Designing a Nanobody Against a Bacterial Plasmid Maintenance Killer Protein

The target was the plasmid maintenance system killer protein from Bacteria, or possibly one domain of it. Proteins of this kind are typically the toxin half of a toxin–antitoxin pair.

Target sequence: MVARIKPQHRSKIYRLLDGLSAAETLKDLDIPGWNLHRLKGKPIRYALKVQKNWRVTFAWKDGEAHEVDYEDYH

The site combined a greasy surface with an acidic, polar edge. Target helices supplied Ile13, Tyr14, Leu17, Leu20 and Ser21. Nearby strands and loops added Val2, Ile5 and Val68, along with the more polar Glu64, His66, Glu67, Asp69 and Tyr70.

The binder was a nanobody, a single antibody domain that grips mainly through three loops, CDR1, CDR2 and CDR3. Its residues are numbered sequentially along the chain shown, not by an antibody scheme.

Starting binder sequence: QVQLQESGGGLEQAGDSLRLSCAASGLTSDVYYMGWFRQAPGKEREFVAYITTPFGLTYYTNSVKGRFTISRDNAKNTVYLQMNSLKPEDTAVYYCARVKRVKNSSNPEAYDYWGQGTQVTVSS

Structure prediction before any mutation:
């Protein structure tokens, strides 16, 4: 389920989506302030920081982002 | 390969409604923007609206705000443009477009795949 995007996060979300759309490798997403990291557990997923505890999460398959979500990590 | 096919255009009277569809095939990424542009006779192609995938964030040119709604049916890989309160000034060929890498999604040069277009004609 896709969470409703907070208005104050919209600008950052657009930047993250542009990066995800343009990236050819995961290293392309290793940008200061985005805090790219792999999440614990399975299946393998990654996260990019929106603000505070909010993240954009995704799977990386065949050189592209998939199953992109917007999550609050308490 | 990405292919886009618009449908739903036609002849309408002012005040009527019309829904355009854009069927997409060949999409390999879940992250992109889908947009609608239009081109009236003798004018440059102009931006109408876009929607992001994922999250469904939308943006509209001022002349259509409150009258047009862009939406997406994820199950059908189809984007819609619901056009209400049509005006003769809305007469144009409407194009569906998709971009994978976009920094300025309201700029037509940012879109890398285009449909063939569908004619919308609004008479007074």
């Amino acid at each position: 389920m896709v969470a409703r995007i907070k208005p104050q996060h919209r600008s950052k979300i657009y930047r993250l989506l542009d990066g995800l759309s343009a990236a050819e490798t995961l290293k392309d997403l290793d940008i200061p302030g985005w805090n790219l990291h792999r999440l614990k557990g399975k299946p393998i997923r990654y996260a990019l920081k929106v603000q505070k505890n909010w993240r954009v999460t995704f799977a990386w398959k065949d050189g592209e982002a998939h199953e992109v979500d917007y999550e609050d990590y308490h | 390969q990405v292919q886009l096919q618009e449908s739903g255009g036609g002849l309408e009277q002012a005040g009527d409604s019309l829904r355009l569809s854009c069927a997409a095939s060949g999409l390999t990424s879940d992250v992109y923007y889908m947009g609608w542009f239009r081109q009236a006779p003798g004018k440059e192609r102009e931006f109408v609206a876009y929607i992001t995938t994922p999250f469904g964030l939308t943006y509209y040119t001022n002349s259509v705000k409150g009258r047009f709604t862009i939406s997406r049916d994820n199950a059908k890989n189809t984007v819609y443009l619901q056009m209400n309160s049509l005006k003769p000034e809305d007469t144009a060929v409407y194009y569906c477009a998709r971009v994978k890498r976009v920094k300025n999604s309201s700029n037509p040069e940012a879109y890398d795949y285009w449909g063939q277009g569908t004619q919308v004609t609004v008479s007074s």

In the starting model, binder Phe55 in CDR2 reached furthest into the greasy surface, touching Val2, Ile5, Ile13, Leu17, Val68, Asp69 and Tyr70 of the target. Tyr50, Thr52, Pro54 and Leu57 lay around it. In CDR1, Asp30 hydrogen-bonded to target His66 and to the backbone of Glu67, while Val31 rested on Leu20 and Ser21. In CDR3, Lys100 formed a salt bridge with target Glu64.

Structures and binding effects alike were computed, by scoring modelled interfaces, and nothing was measured. Each mutant was compared with the incumbent, the best design so far.

1. The first mutant carried p.Ser29His in CDR1 and p.Lys103Arg in CDR3. It was predicted to bind better than the starting design and became the incumbent. Ser29 had only grazed target Glu64 and Ala65, whereas His29 hydrogen-bonded to Glu64 and lay against it. Lys103 had sat loosely near target Asp18, and Arg103 made firmer contact there. Larger side chains that suit acidic neighbors may explain the gain, but the two changes were not separated.

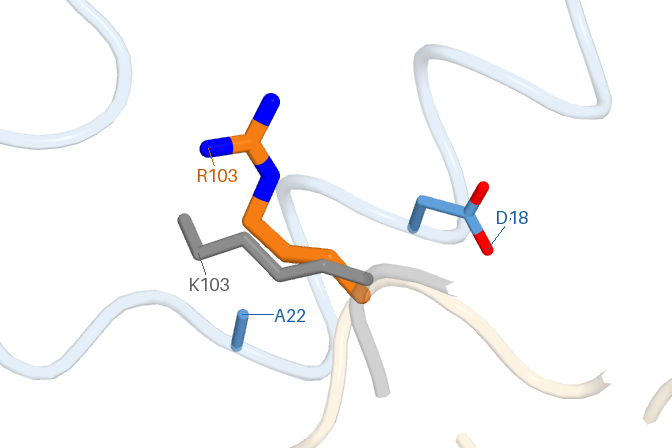
Close-up of p.Lys103Arg, with the old side chain in gray, the new one in orange, and target residues Asp18 and Ala22 in blue. Each close-up shows one of several predicted models, with close polar atoms joined by dashes; the text goes by what most predictions agree on, which may be fewer bonds.

2. Next came p.Thr52Ile in CDR2, with p.Val99Thr and p.Ser105Leu in CDR3. Computed binding went up, and this mutant replaced the incumbent. Thr52 had touched target Tyr14 and Leu17, but Ile52 held no steady contact, and neither CDR3 position touched the target before or after. The whole binder shifted instead. His29 lost its contacts with Glu64, and Asp30 lost its hydrogen bond to His66 and now sat near the like-charged Glu67. Val31 moved onto Glu67 and Asp69. These contacts do not explain the improvement.

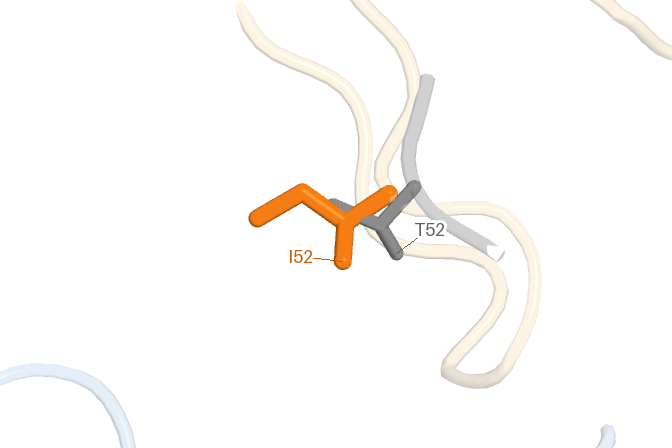
Close-up of p.Thr52Ile, where no target residue is close enough to be drawn.

3. This mutant combined p.Tyr33Thr in CDR1 with p.Phe55Ile in CDR2. It was predicted to bind worse, so the incumbent stayed. Tyr33 had hydrogen-bonded through its side chain to the backbone of target Val68, and Thr33 made no steady contact. Phe55 had touched Ile5, Ile13, Leu17, Val56, Val68, Asp69 and Tyr70, but Ile55 kept only Ile13 and Leu17. Binder Val102 also lost its contact with Leu20. Probably the smaller side chains covered too little of the surface.

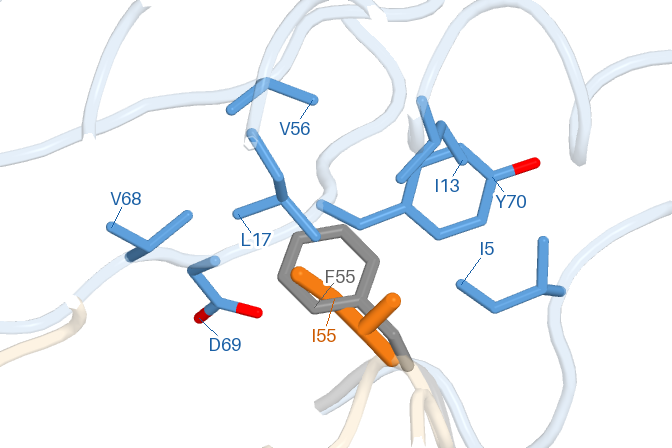
Close-up of p.Phe55Ile with target residues Ile5, Ile13, Leu17, Val56, Val68, Asp69 and Tyr70.

4. Three changes were made together: p.Asp30Ser and p.Tyr33Val in CDR1, and p.Leu57Gly in CDR2. The combination was predicted to be severely damaging, and the incumbent was kept. Asp30 had sat near target Glu67, an unfavorable pairing of like charges, yet removing it did not rescue the mutant. Tyr33 had bonded to the backbone of Val68, and Leu57 had covered Ile5 and Tyr14. Valine's side chain cannot hydrogen-bond and glycine has none, which may have contributed. The model gave no reliable placement, so new contacts cannot be read.

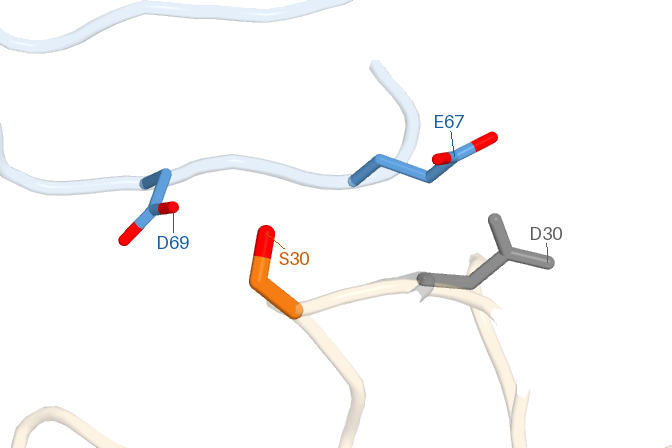
Close-up of p.Asp30Ser with target residues Glu67 and Asp69.

5. The changes here were p.Val31Ile in CDR1, and p.Val102Ile and p.Arg103Gly in CDR3. Computed binding went down sharply, leaving the incumbent in place. Val31 had touched target Glu67 and Asp69, and Val102 had touched Leu20 and Val68. Arg103 had used its side chain to hydrogen-bond to the backbone of Ser21 and Ala23. Glycine cannot make such a side-chain bond, a plausible part of the loss, though the isoleucines were not tested apart from it. The mutant's own pose was too uncertain to interpret.

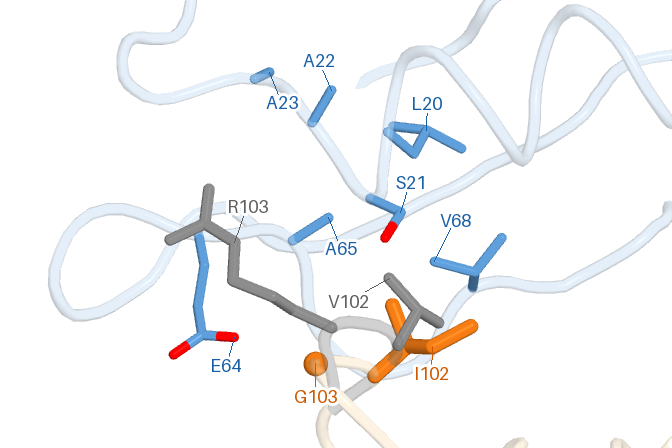
Close-up of p.Val102Ile and p.Arg103Gly with target residues Leu20, Ser21, Ala22, Ala23, Glu64, Ala65 and Val68.

6. One CDR2 change, p.Phe55Asn, was joined by two in CDR3, p.Arg101Asp and p.Arg103Trp. This mutant was predicted to bind far worse and was dropped. Phe55 had filled the greasy surface around Ile13 and Leu17, Arg101 had formed a salt bridge with target Glu64, and Arg103 had held the backbone of Ser21 and Ala23. Aspartate at 101 would set negative against negative, a likely problem, but the three effects cannot be divided. No trustworthy new interface was modelled.

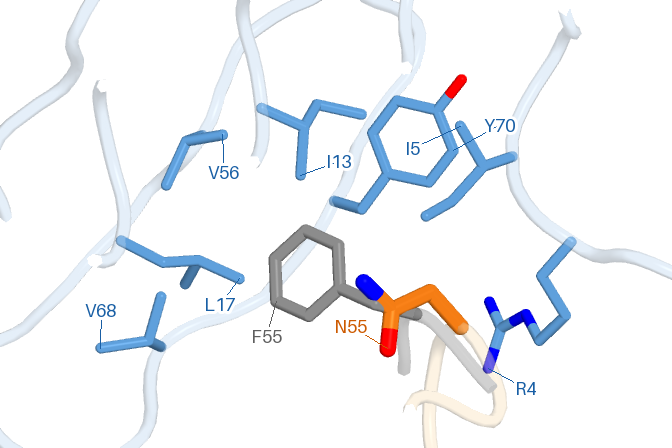
Close-up of p.Phe55Asn with target residues Arg4, Ile5, Ile13, Leu17, Val56, Val68 and Tyr70.

7. Both changes fell in CDR3: p.Val102Tyr and p.Asn104Gly. The pair was predicted to be highly advantageous, and the mutant became the incumbent. Val102 had touched only Leu20 and Val68 of the target. Tyr102 covered Leu17, Leu20, Ser21, Ala65 and Val68, and its backbone hydrogen-bonded to that of Ala65. Position 104 made no steady contact either way. Arg103 gained contact with Glu64 as Arg101 lost some. The broad aromatic side chain is the likelier source of the gain, although glycine was never tested alone.

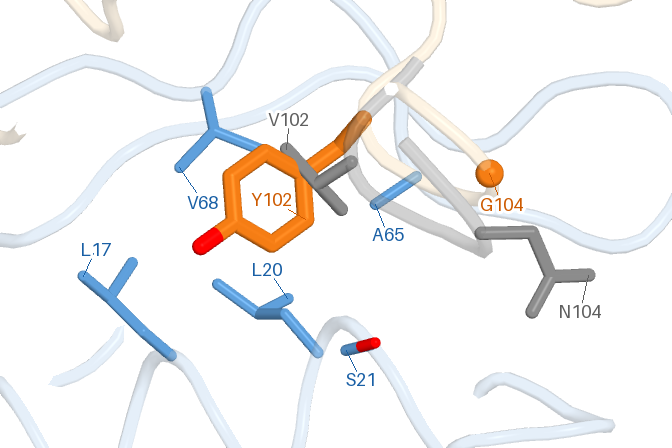
Close-up of p.Val102Tyr and p.Asn104Gly with target residues Leu17, Leu20, Ser21, Ala65 and Val68.

8. Two neighboring CDR3 residues were altered, by p.Lys100Gln and p.Arg101His. Computed binding dropped steeply, and the incumbent remained. Lys100 had lain against target Glu67, with a hydrogen bond between the two backbones, while Arg101 had paired with Glu64 and rested on His66. Glutamine is uncharged and histidine usually only partly charged, so weaker attraction to the acidic edge is a reasonable inference. The modelled pose was not dependable.

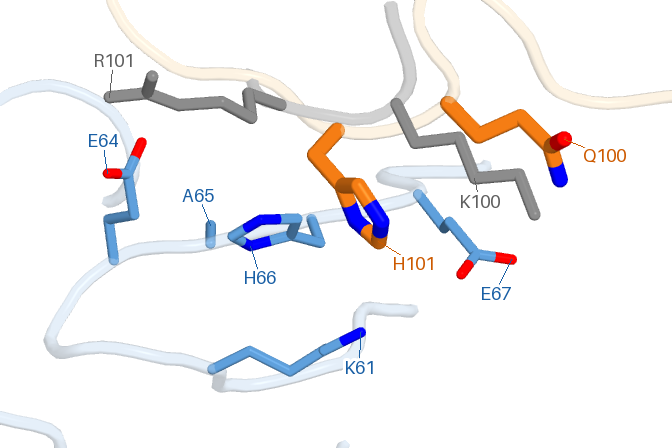
Close-up of p.Arg101His and p.Lys100Gln with target residues Lys61, Glu64, Ala65, His66 and Glu67.

9. The next mutant had p.Phe55Ile and p.Leu57Trp in CDR2 and p.Tyr102Trp in CDR3. It was predicted to be strongly damaging, so nothing was carried forward. Phe55 and Tyr102 had each covered a broad patch, meeting at target Leu17 and Val68, and Leu57 had touched Ile5 and Tyr14. Bulkier tryptophans may have fitted poorly in places shaped around smaller side chains. With no confident placement, that remains a guess.

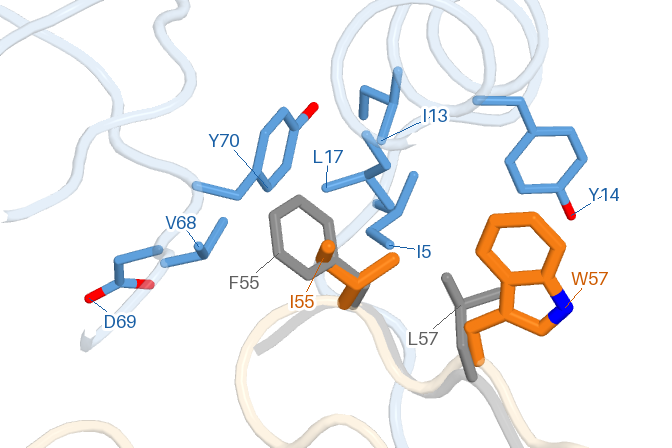
Close-up of p.Phe55Ile and p.Leu57Trp with target residues Ile5, Ile13, Tyr14, Leu17, Val68, Asp69 and Tyr70.

10. Here p.Val31Thr in CDR1 was combined with p.Pro54Thr and p.Phe55Leu in CDR2. The mutant was predicted to bind much worse than the incumbent, which stood. Val31 had touched target Glu67 and Asp69, Pro54 had touched Asp69, and Phe55 had spanned the greasy surface from Ile5 to Tyr70. Leucine is greasy but lacks the aromatic ring, which may matter at position 55. The contributions of the two threonines are unknown, and the new pose was unclear.

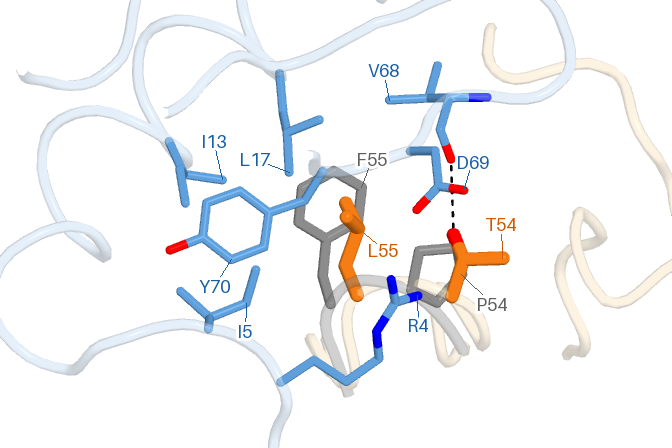
Close-up of p.Phe55Leu and p.Pro54Thr with target residues Arg4, Ile5, Ile13, Leu17, Val68, Asp69 and Tyr70.

11. This mutant bore p.His29Ser in CDR1, with p.Thr99Gln and p.Tyr102Ser in CDR3. A large fall in computed binding followed, and the incumbent was retained. Neither His29 nor Thr99 had held a steady contact, whereas Tyr102 had covered Leu17, Leu20, Ser21, Ala65 and Val68 of the target. Serine is too small and polar to replace that greasy cover, the likeliest reason. The model did not settle on a credible interface.

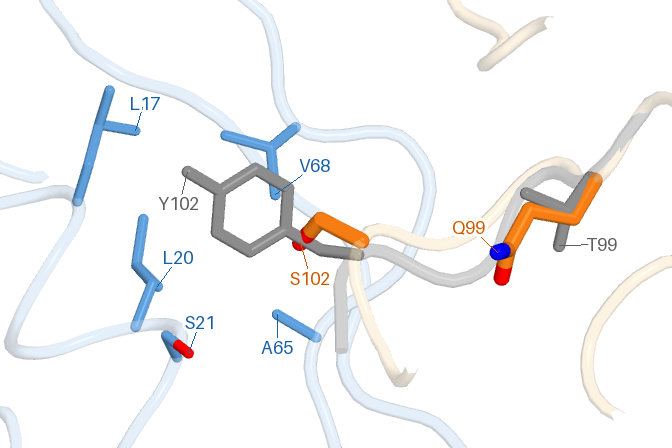
Close-up of p.Tyr102Ser and p.Thr99Gln with target residues Leu17, Leu20, Ser21, Ala65 and Val68.

12. The set was p.Pro54Ala and p.Gly56Arg in CDR2 plus p.Tyr102Ser in CDR3. Together they were predicted to be very harmful, and the incumbent held. Pro54 had touched target Asp69, and the backbone of Gly56 had hydrogen-bonded to that of Ala3. Tyr102 had made its wide contact around Leu20. Losing that aromatic cover probably hurt, but arginine's bulk at position 56 could also have interfered. The resulting arrangement was not resolved.

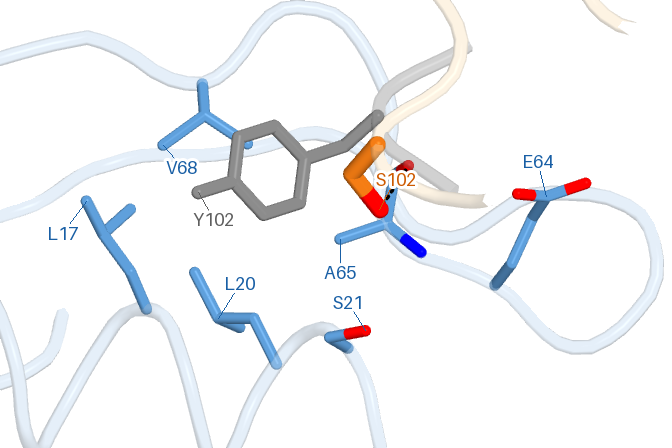
Close-up of p.Tyr102Ser with target residues Leu17, Leu20, Ser21, Glu64, Ala65 and Val68.

13. Two CDR2 changes were paired, p.Phe55Leu and p.Leu57Ala. The mutant was predicted to bind far worse, and the incumbent went unchanged. Phe55 had reached seven target residues, Ile13 and Leu17 among them, and Leu57 had touched Ile5 and Tyr14. Both replacements are smaller, so lost greasy cover is the natural inference. Neither change was isolated, and the model offered no firm pose to check it against.

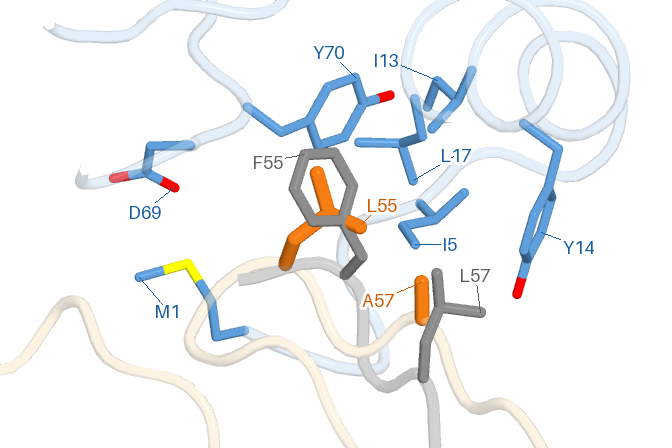
Close-up of p.Phe55Leu and p.Leu57Ala with target residues Met1, Ile5, Ile13, Tyr14, Leu17, Asp69 and Tyr70.

14. CDR1 received p.Val31Ile and CDR3 received p.Tyr102Ser. Computed binding went down by a large margin, so the incumbent continued. Val31 had lain against target Glu67 and Asp69, and isoleucine is only slightly larger. Tyr102 had far more to lose, including its contacts with Leu17, Leu20 and Val68. The serine is therefore the likelier culprit, though the pairing leaves this unproven and the pose was again uncertain.

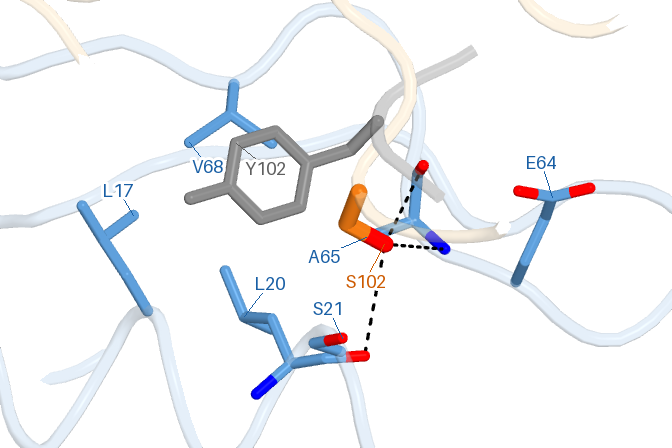
Close-up of p.Tyr102Ser with target residues Leu17, Leu20, Ser21, Glu64, Ala65 and Val68.

15. The changes p.His29Ser in CDR1 and p.Leu105Ser in CDR3 put back the residues of the starting design. The result was predicted to be heavily damaging, and the incumbent was kept. Neither His29 nor Leu105 had held a steady contact with the target, so the contacts do not explain the loss. The mutant could not be placed with confidence either.

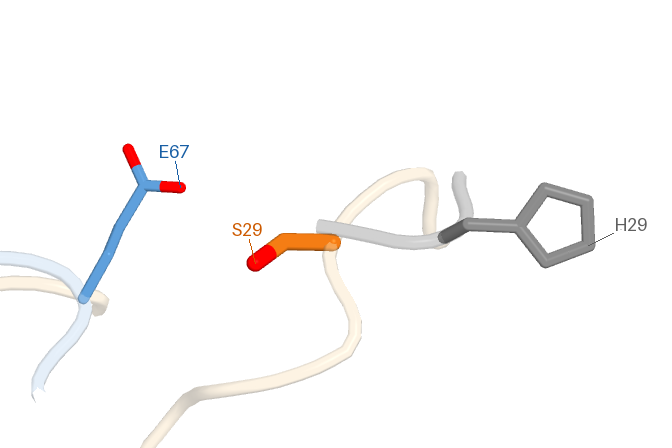
Close-up of p.His29Ser with target residue Glu67.

16. The last mutant joined p.Phe55Tyr and p.Gly56Ile in CDR2 to p.Tyr102Phe in CDR3. It was predicted to bind far worse, and the incumbent stood. Tyr55 kept most of the contacts of Phe55, losing Val56 but gaining hydrogen bonds to the backbone of target Asp69 and Tyr70. Phe102 kept every listed contact of Tyr102. Ile56, however, lost the backbone bond to Ala3 and only skimmed Met1 and Val2, while Leu57 lost Ile5. Isoleucine's bulk may have disturbed this edge, but so large a drop is not fully explained.

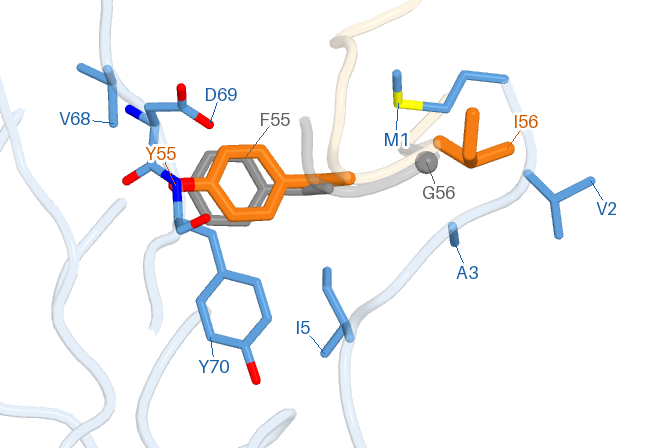
Close-up of p.Phe55Tyr and p.Gly56Ile with target residues Met1, Val2, Ala3, Ile5, Val68, Asp69 and Tyr70.

The best design overall was the mutant from trial 7, predicted to bind far better than the starting design. It carried seven changes: p.Ser29His, p.Thr52Ile, p.Val99Thr, p.Val102Tyr, p.Lys103Arg, p.Asn104Gly and p.Ser105Leu. Its modelled interface was only moderately confident.

Final binder sequence: QVQLQESGGGLEQAGDSLRLSCAASGLTHDVYYMGWFRQAPGKEREFVAYIITPFGLTYYTNSVKGRFTISRDNAKNTVYLQMNSLKPEDTAVYYCARTKRYRGLSNPEAYDYWGQGTQVTVSS

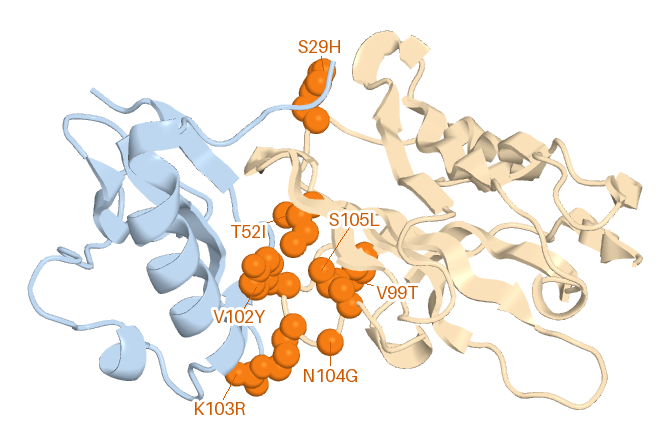
The whole final complex, with the target in pale blue, the binder in pale orange, and the side chains that differ from the start as orange spheres.

What this target wants from a binder can be stated only as what the predictions favored, because every mutant combined at least two changes. They favored two aromatic anchors on the greasy surface: Phe55 over Ile5, Ile13, Leu17 and Val68, and Tyr102 over Leu17, Leu20 and Val68. Every mutant that replaced either anchor of the incumbent fared worse, including those with close substitutes, though always alongside other changes. Leu57 appeared to suit the patch by Ile5 and Tyr14, where glycine, alanine and tryptophan all came in losing sets.

Along the acidic edge, the predictions favored positive charge: Arg101 facing Glu64, Lys100 beside Glu67, and Arg103 near Glu64 while holding the backbone of Ser21 and Ala23. Tyr33 seemed useful for its hydrogen bond to the backbone of Val68, and Gly56 for its small size and backbone bond to Ala3.

The choices to avoid are small or polar residues at the anchors, a negative charge at 101, and bulk at 56, each with the doubt that shared trials bring. Positions 29, 52, 99 and 105 are a caution: their changes arrived in improved designs, yet the final contacts do not show why.